The target was a metal-binding protein from Paenibacillaceae.

Target sequence: MQLEVQSLLARGEPVRLRESLDVVPLLAGMRGAEPVGPMEAELTARPAGGLIEVSGRLTGRIRLACSRCLTPLEETYDIPYAETFKPVPEGREDKEEDADIVPFSGSRLELRPYLESELLLHLPLAPLCDEACRGLCPECGQNLNERECGCRRERIDPRLEALRKLLDGGQQEDH

Starting minibinder sequence: SLLAPYSRDVRMLIMRLLVHETGRPPSEVERIVEATPDRPSRPATPEDEIALARREARRIHRALQ

Co-folded model of the target and the binder:
Amino acid sequence: MQLEVQSLLARGEPVRLRESLDVVPLLAGMRGAEPVGPMEAELTARPAGGLIEVSGRLTGRIRLACSRCLTPLEETYDIPYAETFKPVPEGREDKEEDADIVPFSGSRLELRPYLESELLLHLPLAPLCDEACRGLCPECGQNLNERECGCRRERIDPRLEALRKLLDGGQQEDH
Amino acid sequence: SLLAPYSRDVRMLIMRLLVHETGRPPSEVERIVEATPDRPSRPATPEDEIALARREARRIHRALQ
């Protein structure tokens, strides 16, 4: 999603942008996650005092799996987007101290990485079908929300369980 | 660690963004974050975990370039 910077600044008129995002690569680390149709970005870019203000919305639907019981979920997203960009000459260090202003160089501004980052911030870390979800029995795989199984349950220190969950989000390692 | 002052959820959001922005494997990003000395930053006002994670991931990514 490319914005022609010099044309925008010279004309002084807002530019509307509408494109679909390919979210499949973003979902690769999330078990059971897949898009339900396109993720649409509808944006307006406005010149403002030598800066570029981009605002709009990301909308779409994503199928997720409950992190405890794997039951399919469908989430609807309607994410507001707002970023301020500052053009800087190539090769110069930008001394902008405001973390909310994004420096860039060149004649074109690619918006896709920033839109992808905003979506990633809104995707759930551990999707749940219900906050009270009991998950699957580790012995037989029974969905404990539907019925009890007869399997014995071993007590686990909650701190050890939290550690294992963190490690499962990365590489498989013995710890 | 660059992430030492943050809650678990904020740390995981920052890690998610850094993996995406750098294109590196998660284990490599983890190693870099842990190996880098913690530097004082302005106290965050964690009114919104998403906004905090966005701001800090952006700051860290700039420092890594």

All structures and binding effects were computed with a model of the interface, and none was measured.

## Design 1: positions 16 and 62

The starting binder received R to L at position 16 and R to I at position 62. In the binder's first helix, R16 had hydrogen-bonded to the target backbone at L120, L123 and P124; in its third, R62 had rested against target P103. The mutant's predicted binding was greatly diminished. It could not be placed reliably on the target, so the loss could not be traced to either substitution.

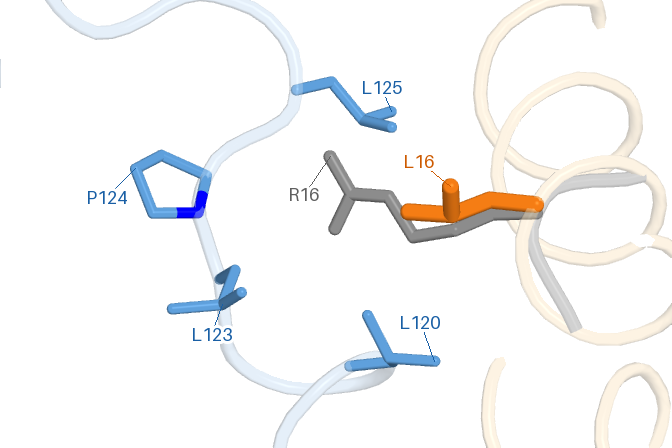
R to L at position 16, overlaid on the earlier pose, with the old side chain gray, the new one orange and target L120, L123, P124 and L125 blue. In every panel, a dashed line is a polar contact in that particular model; the description keeps to bonds found in a majority of the models.

## Design 2: positions 17 and 54

This design combined L to F at position 17 with R to F at position 54. L17 had packed against S117, L120 and L121 on a target helix, while R54 had touched L121 and formed a salt bridge with target E118. When it came to this pair, modelled binding became far worse. No dependable complex emerged; the rings may have crowded L121, and phenylalanine could not supply the salt bridge.

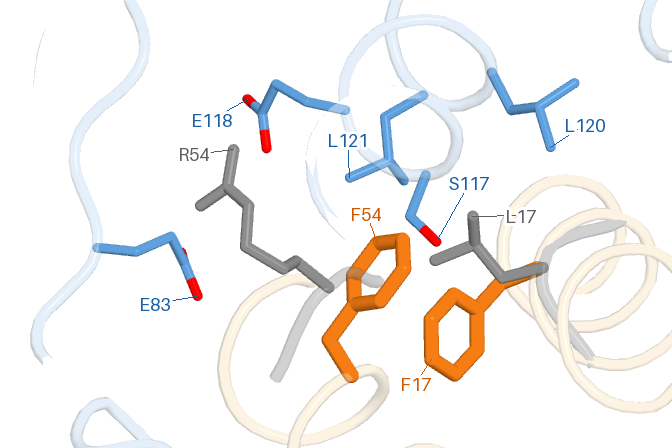
L to F at position 17 and R to F at position 54, overlaid on the earlier pose near target S117, E118, L120 and L121.

## Design 3: positions 16 and 54

R to V at position 16 and R to I at position 54 replaced the arginines that had engaged the target's backbone around L123 and its E118 side chain, respectively. If both were made, binding was expected to be far poorer than at the start. The binding mode was unresolved, although losing the charge opposite E118 plausibly contributed.

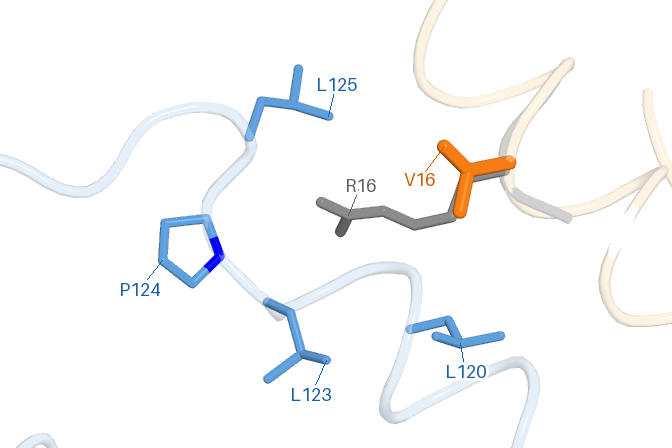
R to V at position 16, overlaid on the earlier pose beside target L120, L123, P124 and L125.

## Design 4: positions 9 and 16

D to E at position 9 accompanied R to P at position 16. D9 had lain against target L125, just beyond the backbone held by R16. With these substitutions, predicted binding came out much weaker than for the starting design. No convincing arrangement was found, perhaps because proline, which lacks a backbone amide hydrogen, disrupted the first helix.

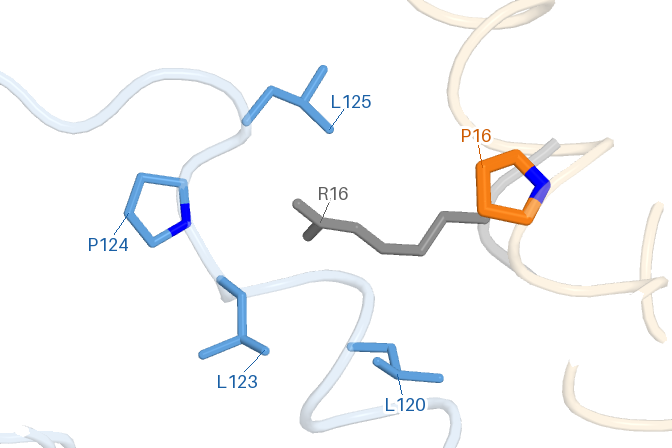
R to P at position 16, with target L120, L123, P124 and L125.

## Design 5: positions 50 and 54

The third helix received I to R at position 50 and R to K at position 54. I50 had contacted target L121 and H122, and R54 target E118 and L121. Following these substitutions, computed binding was greatly enhanced, and both were carried forward.

R50 kept the packing and added a hydrogen bond to H122, while K54 stayed against L121 and formed salt bridges with target E83 as well as E118. Binder H20 gained contact with target P113 and replaced binder E21 in hydrogen-bonding to target S117. Both new residues probably suited a leucine surrounded by polar groups, offering nonpolar stems and charged tips, but their contributions were not separated.

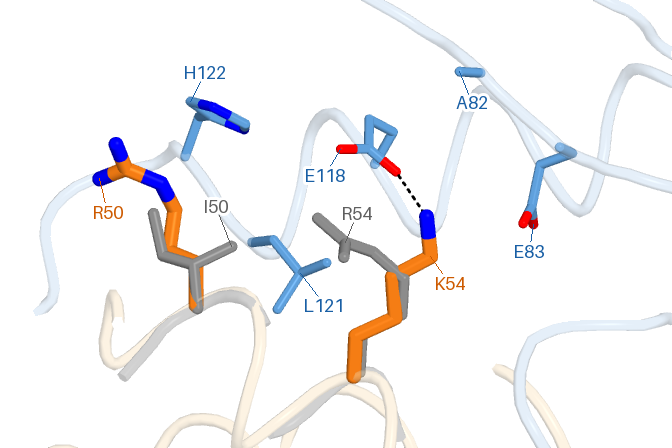
I to R at position 50 and R to K at position 54, with target E83, E118, L121 and H122.

## Design 6: positions 13 and 55

L to P at position 13 was paired with R to E at position 55. L13 had touched target L125, and R55 target A99. The mutant showed sharply diminished predicted binding relative to design 5 and had no reliable placement. Proline may have distorted the first helix, and glutamate may have been repelled by the acidic loop around A99.

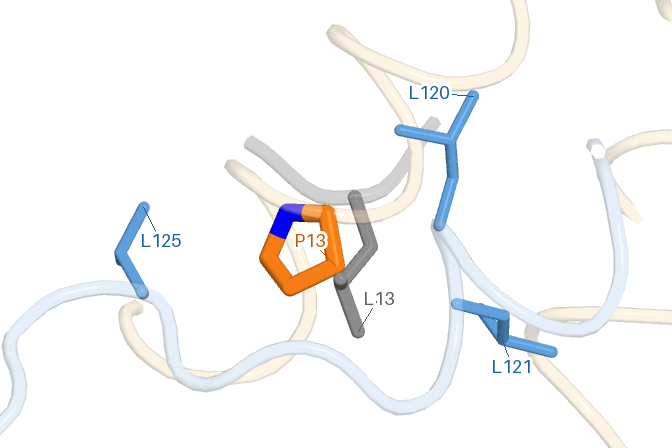
L to P at position 13, with target L120, L121 and L125.

## Design 7: position 54

The sole substitution was K to Y at position 54, where lysine had bridged target E83 and E118 and leaned on L121. When it came to tyrosine, modelled binding was worse than for the best design so far. Y54 packed against E83 and L121 and hydrogen-bonded to E83, but the salt bridges disappeared. Binder R58 also lost its salt bridge to E83, and binder R62 its hydrogen bond to the target backbone at I101. Packing apparently could not replace a positive charge between the glutamates.

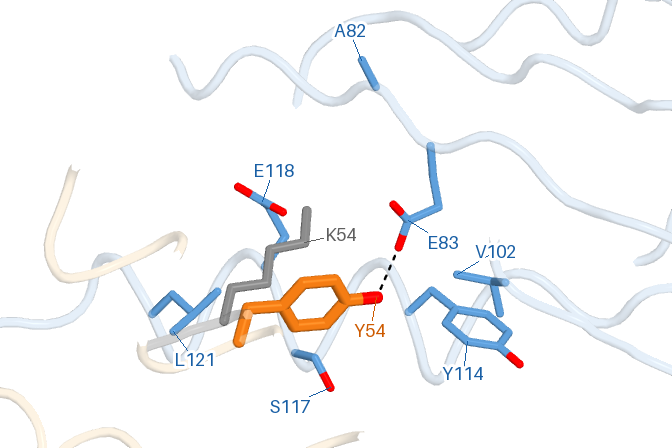
K to Y at position 54, with target E83, Y114, E118 and L121.

## Design 8: position 55

R to M at position 55 altered the residue lying against target A99. If this substitution alone was made, binding was predicted to be much poorer. M55 only grazed A99. Because the surrounding target loop was rich in acidic residues, arginine may have provided general electrostatic attraction as well as reach.

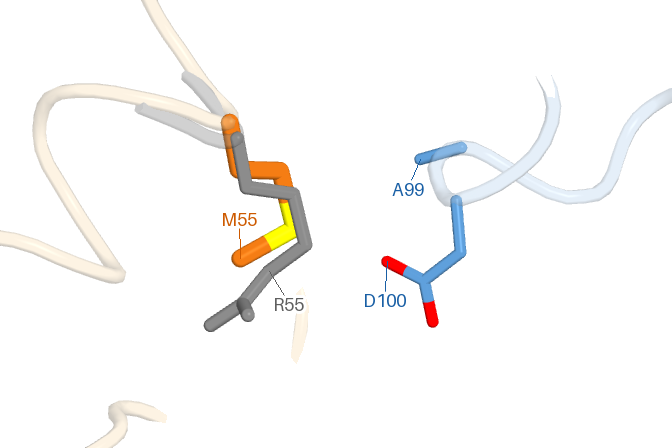
R to M at position 55, with target A99 and D100.

## Design 9: positions 53 and 55

This design carried A to E at position 53 and R to V at position 55. A53 had made marginal contact with target L121, while R55 had packed against target A99. With this pair, computed binding came out far weaker than for the best design so far. The complex was too uncertain to interpret, but valine lacked arginine's reach and charge, and glutamate may have fitted poorly beside a leucine.

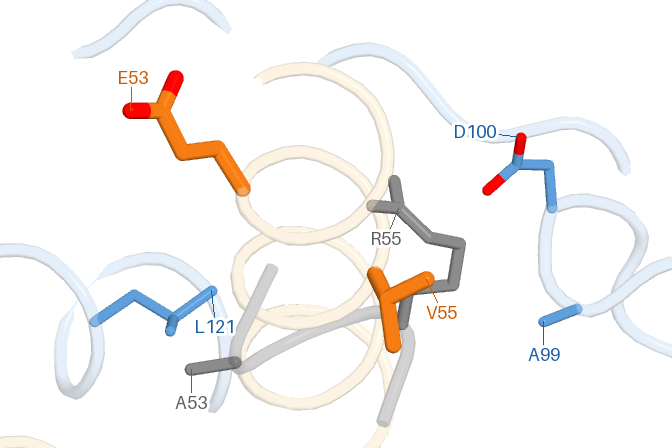
A to E at position 53 and R to V at position 55, overlaid on the earlier pose near target A99, D100 and L121.

## Design 10: positions 53 and 58

A to F at position 53, near target L121, was combined with R to K at position 58. R58 had formed a salt bridge with target E83 and contacted A99 and V102. Following these substitutions, predicted binding was severely reduced. No trustworthy geometry resulted; the ring may have been too large, or lysine too short to preserve the contacts of R58.

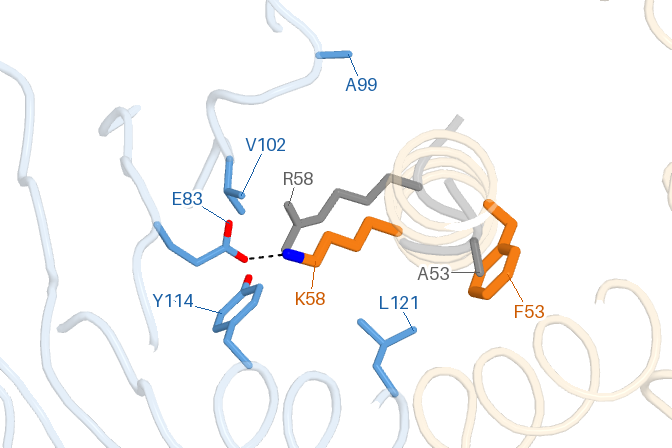
A to F at position 53 and R to K at position 58, with target E83, A99, V102 and L121.

## Design 11: positions 50 and 62

The substitutions were R to Y at position 50 and R to H at position 62. R50 had engaged target L121 and H122, and R62 the target backbone at I101. The mutant's modelled binding was greatly diminished. Y50 still lay against H122 but lost the hydrogen bond and the L121 contact, while H62 bonded to target E93 instead of I101. Either rearrangement could have been responsible.

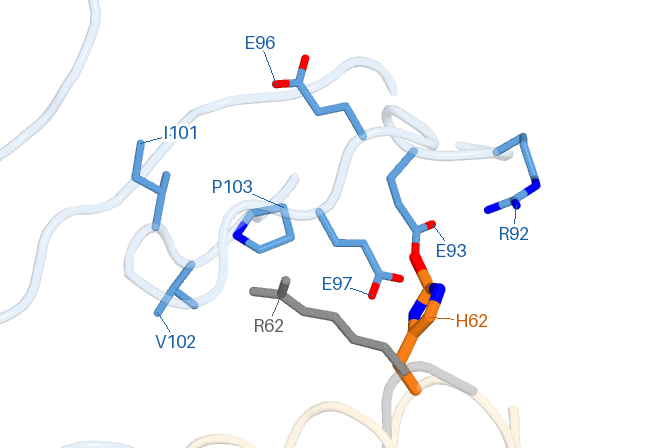
R to H at position 62, with target E93, I101, V102 and P103.

## Design 12: positions 21 and 62

E to N at position 21 accompanied R to L at position 62. E21 had only brushed target S117, whereas R62 had hydrogen-bonded to target I101. When it came to these substitutions, predicted binding worsened. N21 hydrogen-bonded to S117 as binder H20 ceased to, and binder L17 gained contact with target L120, but L62 found no lasting partner. With the S117 bond merely exchanged, the loss at position 62 seemed the likelier cause, though it was not isolated.

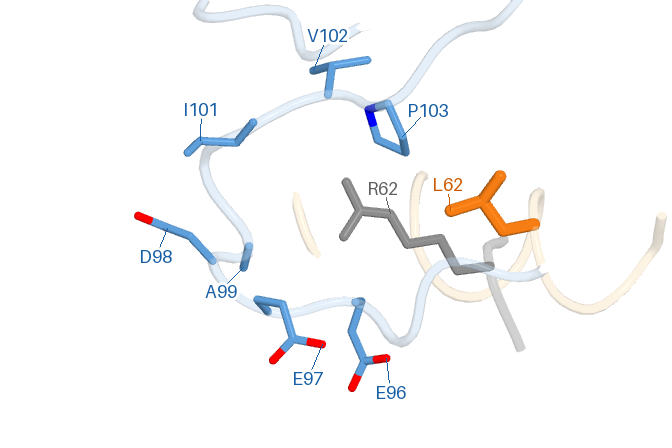
R to L at position 62, with target D98, I101, V102 and P103.

## Design 13: positions 9 and 53

D to I at position 9 and A to Y at position 53 changed residues that had touched target L125 and, faintly, L121. If both were made, binding was expected to be far poorer than for design 5. No contacts could be assigned reliably. Position 53 may have had little room, although every larger residue tried there came with another substitution.

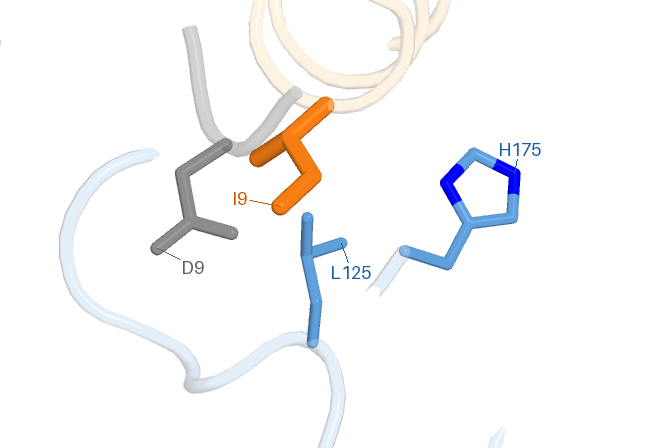
D to I at position 9, with target L125 and H175.

## Design 14: position 16

R to V at position 16 was made alone. R16 had packed against target L120 and L123 and hydrogen-bonded to their backbone and that of P124. With valine, predicted binding came out stronger than for design 5, making this the best design so far.

V16 retained only the L120 packing, and binder L13 lost contact with target L125, so the contacts did not explain the gain. The backbone hydrogen bonds were evidently dispensable in this background, suggesting that design 3 had suffered mainly from its substitution at position 54.

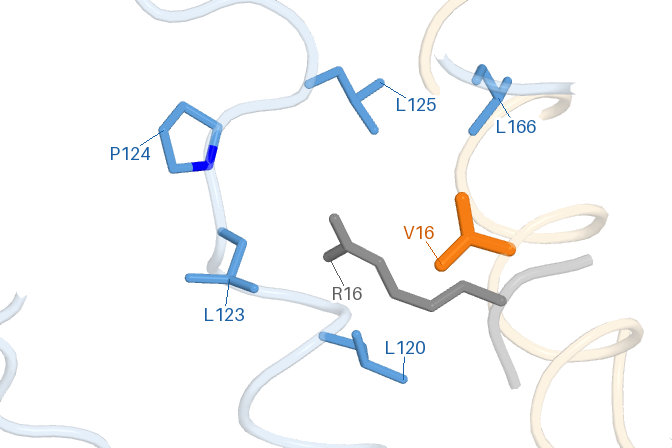
R to V at position 16, with target L120, L123, P124 and L125.

## Design 15: positions 17 and 62

L to F at position 17 was paired with R to E at position 62. L17 had lain against target S117 and L121, and R62 had hydrogen-bonded to the target backbone at D98 and I101. Following these substitutions, computed binding fell far below that of design 14, and the binder's placement became uncertain. The acidic loop may have repelled glutamate, and phenylalanine may again have crowded the target helix.

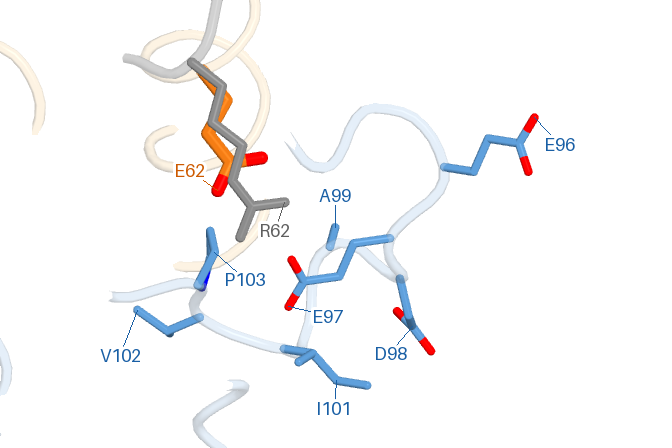
R to E at position 62, with target E96, E97, D98 and I101.

## Design 16: positions 16 and 21

This design introduced V to R at position 16 and E to M at position 21. V16 had contacted target L120, and E21 had scarcely reached target S117. The mutant's predicted binding was enhanced over design 14, and both substitutions were kept.

R16 recovered its backbone hydrogen bonds, while binder L13 and L17 regained packing against target L125 and L120, respectively. Yet this design differed from the lower-ranked design 5 only at position 21, which pointed to a benefit from methionine. M21 hardly touched S117, so direct contact offered no explanation; removing a negative charge near an acidic surface may have helped.

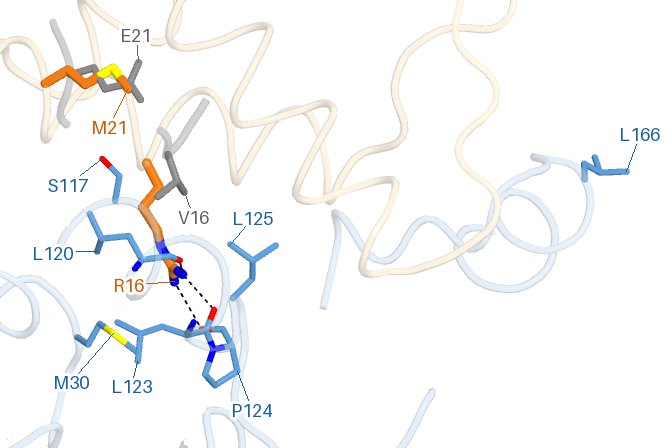
V to R at position 16 and E to M at position 21, with target M30, S117, L120, L123 and P124.

## Design 17: positions 20 and 50

H to Y at position 20 was combined with R to L at position 50. H20 had packed against target E116 and L120, and R50 against target L121 and H122, with hydrogen bonds to E116 and H122, respectively. When it came to this pair, modelled binding was worse than for the best design so far.

Y20 kept the histidine's contacts, reached target L26 and P113, and hydrogen-bonded to the P113 backbone. L50 preserved the packing but not the H122 bond, and binder L13 lost contact with L121. These losses may have outweighed the gains, although neither substitution was tested alone.

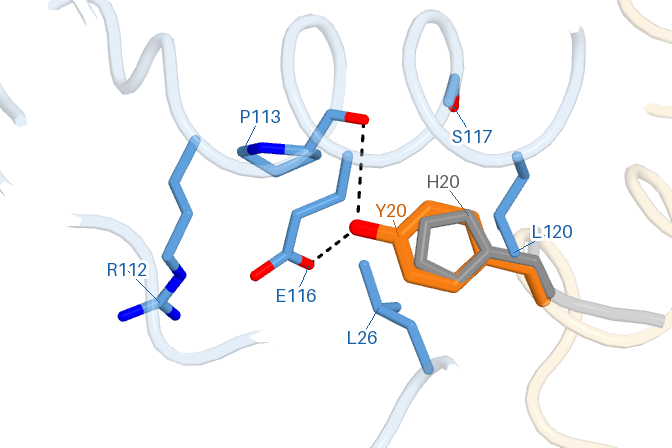
H to Y at position 20, with target L26, P113, E116 and L120.

## The best design and the target's preferences

Design 16 ranked highest, with predicted binding far better than at the start and a confidently modelled interface. It carried E to M at position 21, I to R at position 50 and R to K at position 54.

Final sequence: SLLAPYSRDVRMLIMRLLVHMTGRPPSEVERIVEATPDRPSRPATPEDERALAKREARRIHRALQ

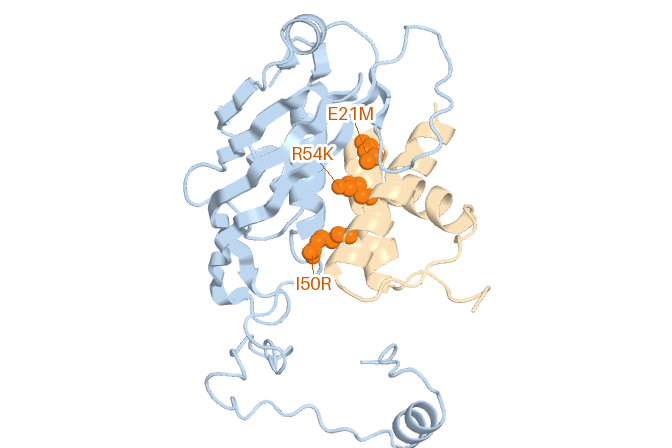
The whole final complex, with the target pale blue, the binder pale orange and side chains that differ from the start as orange spheres.

The predictions favored a first helix that covered the target's L120, L121 and L125 with nonpolar M12, L13 and L17, flanked by D9 against target L125 and H20 bonded to target E116. Position 16 accepted either arginine, which reached the target backbone, or valine, and position 21 did better with methionine than glutamate.

On the third helix, they favored long, positively charged side chains: R50 at target H122, K54 between target E83 and E118, R55 against target A99 and R58 paired with E83. Single substitutions supported this most directly at positions 54 and 55, where the neutral replacements weakened predicted binding. Paired substitutions argued more tentatively against proline in the first helix, phenylalanine at position 17, larger residues at position 53, acidic residues facing the target's acidic loop, and replacing R62, although that arginine made no steady contact in the final complex.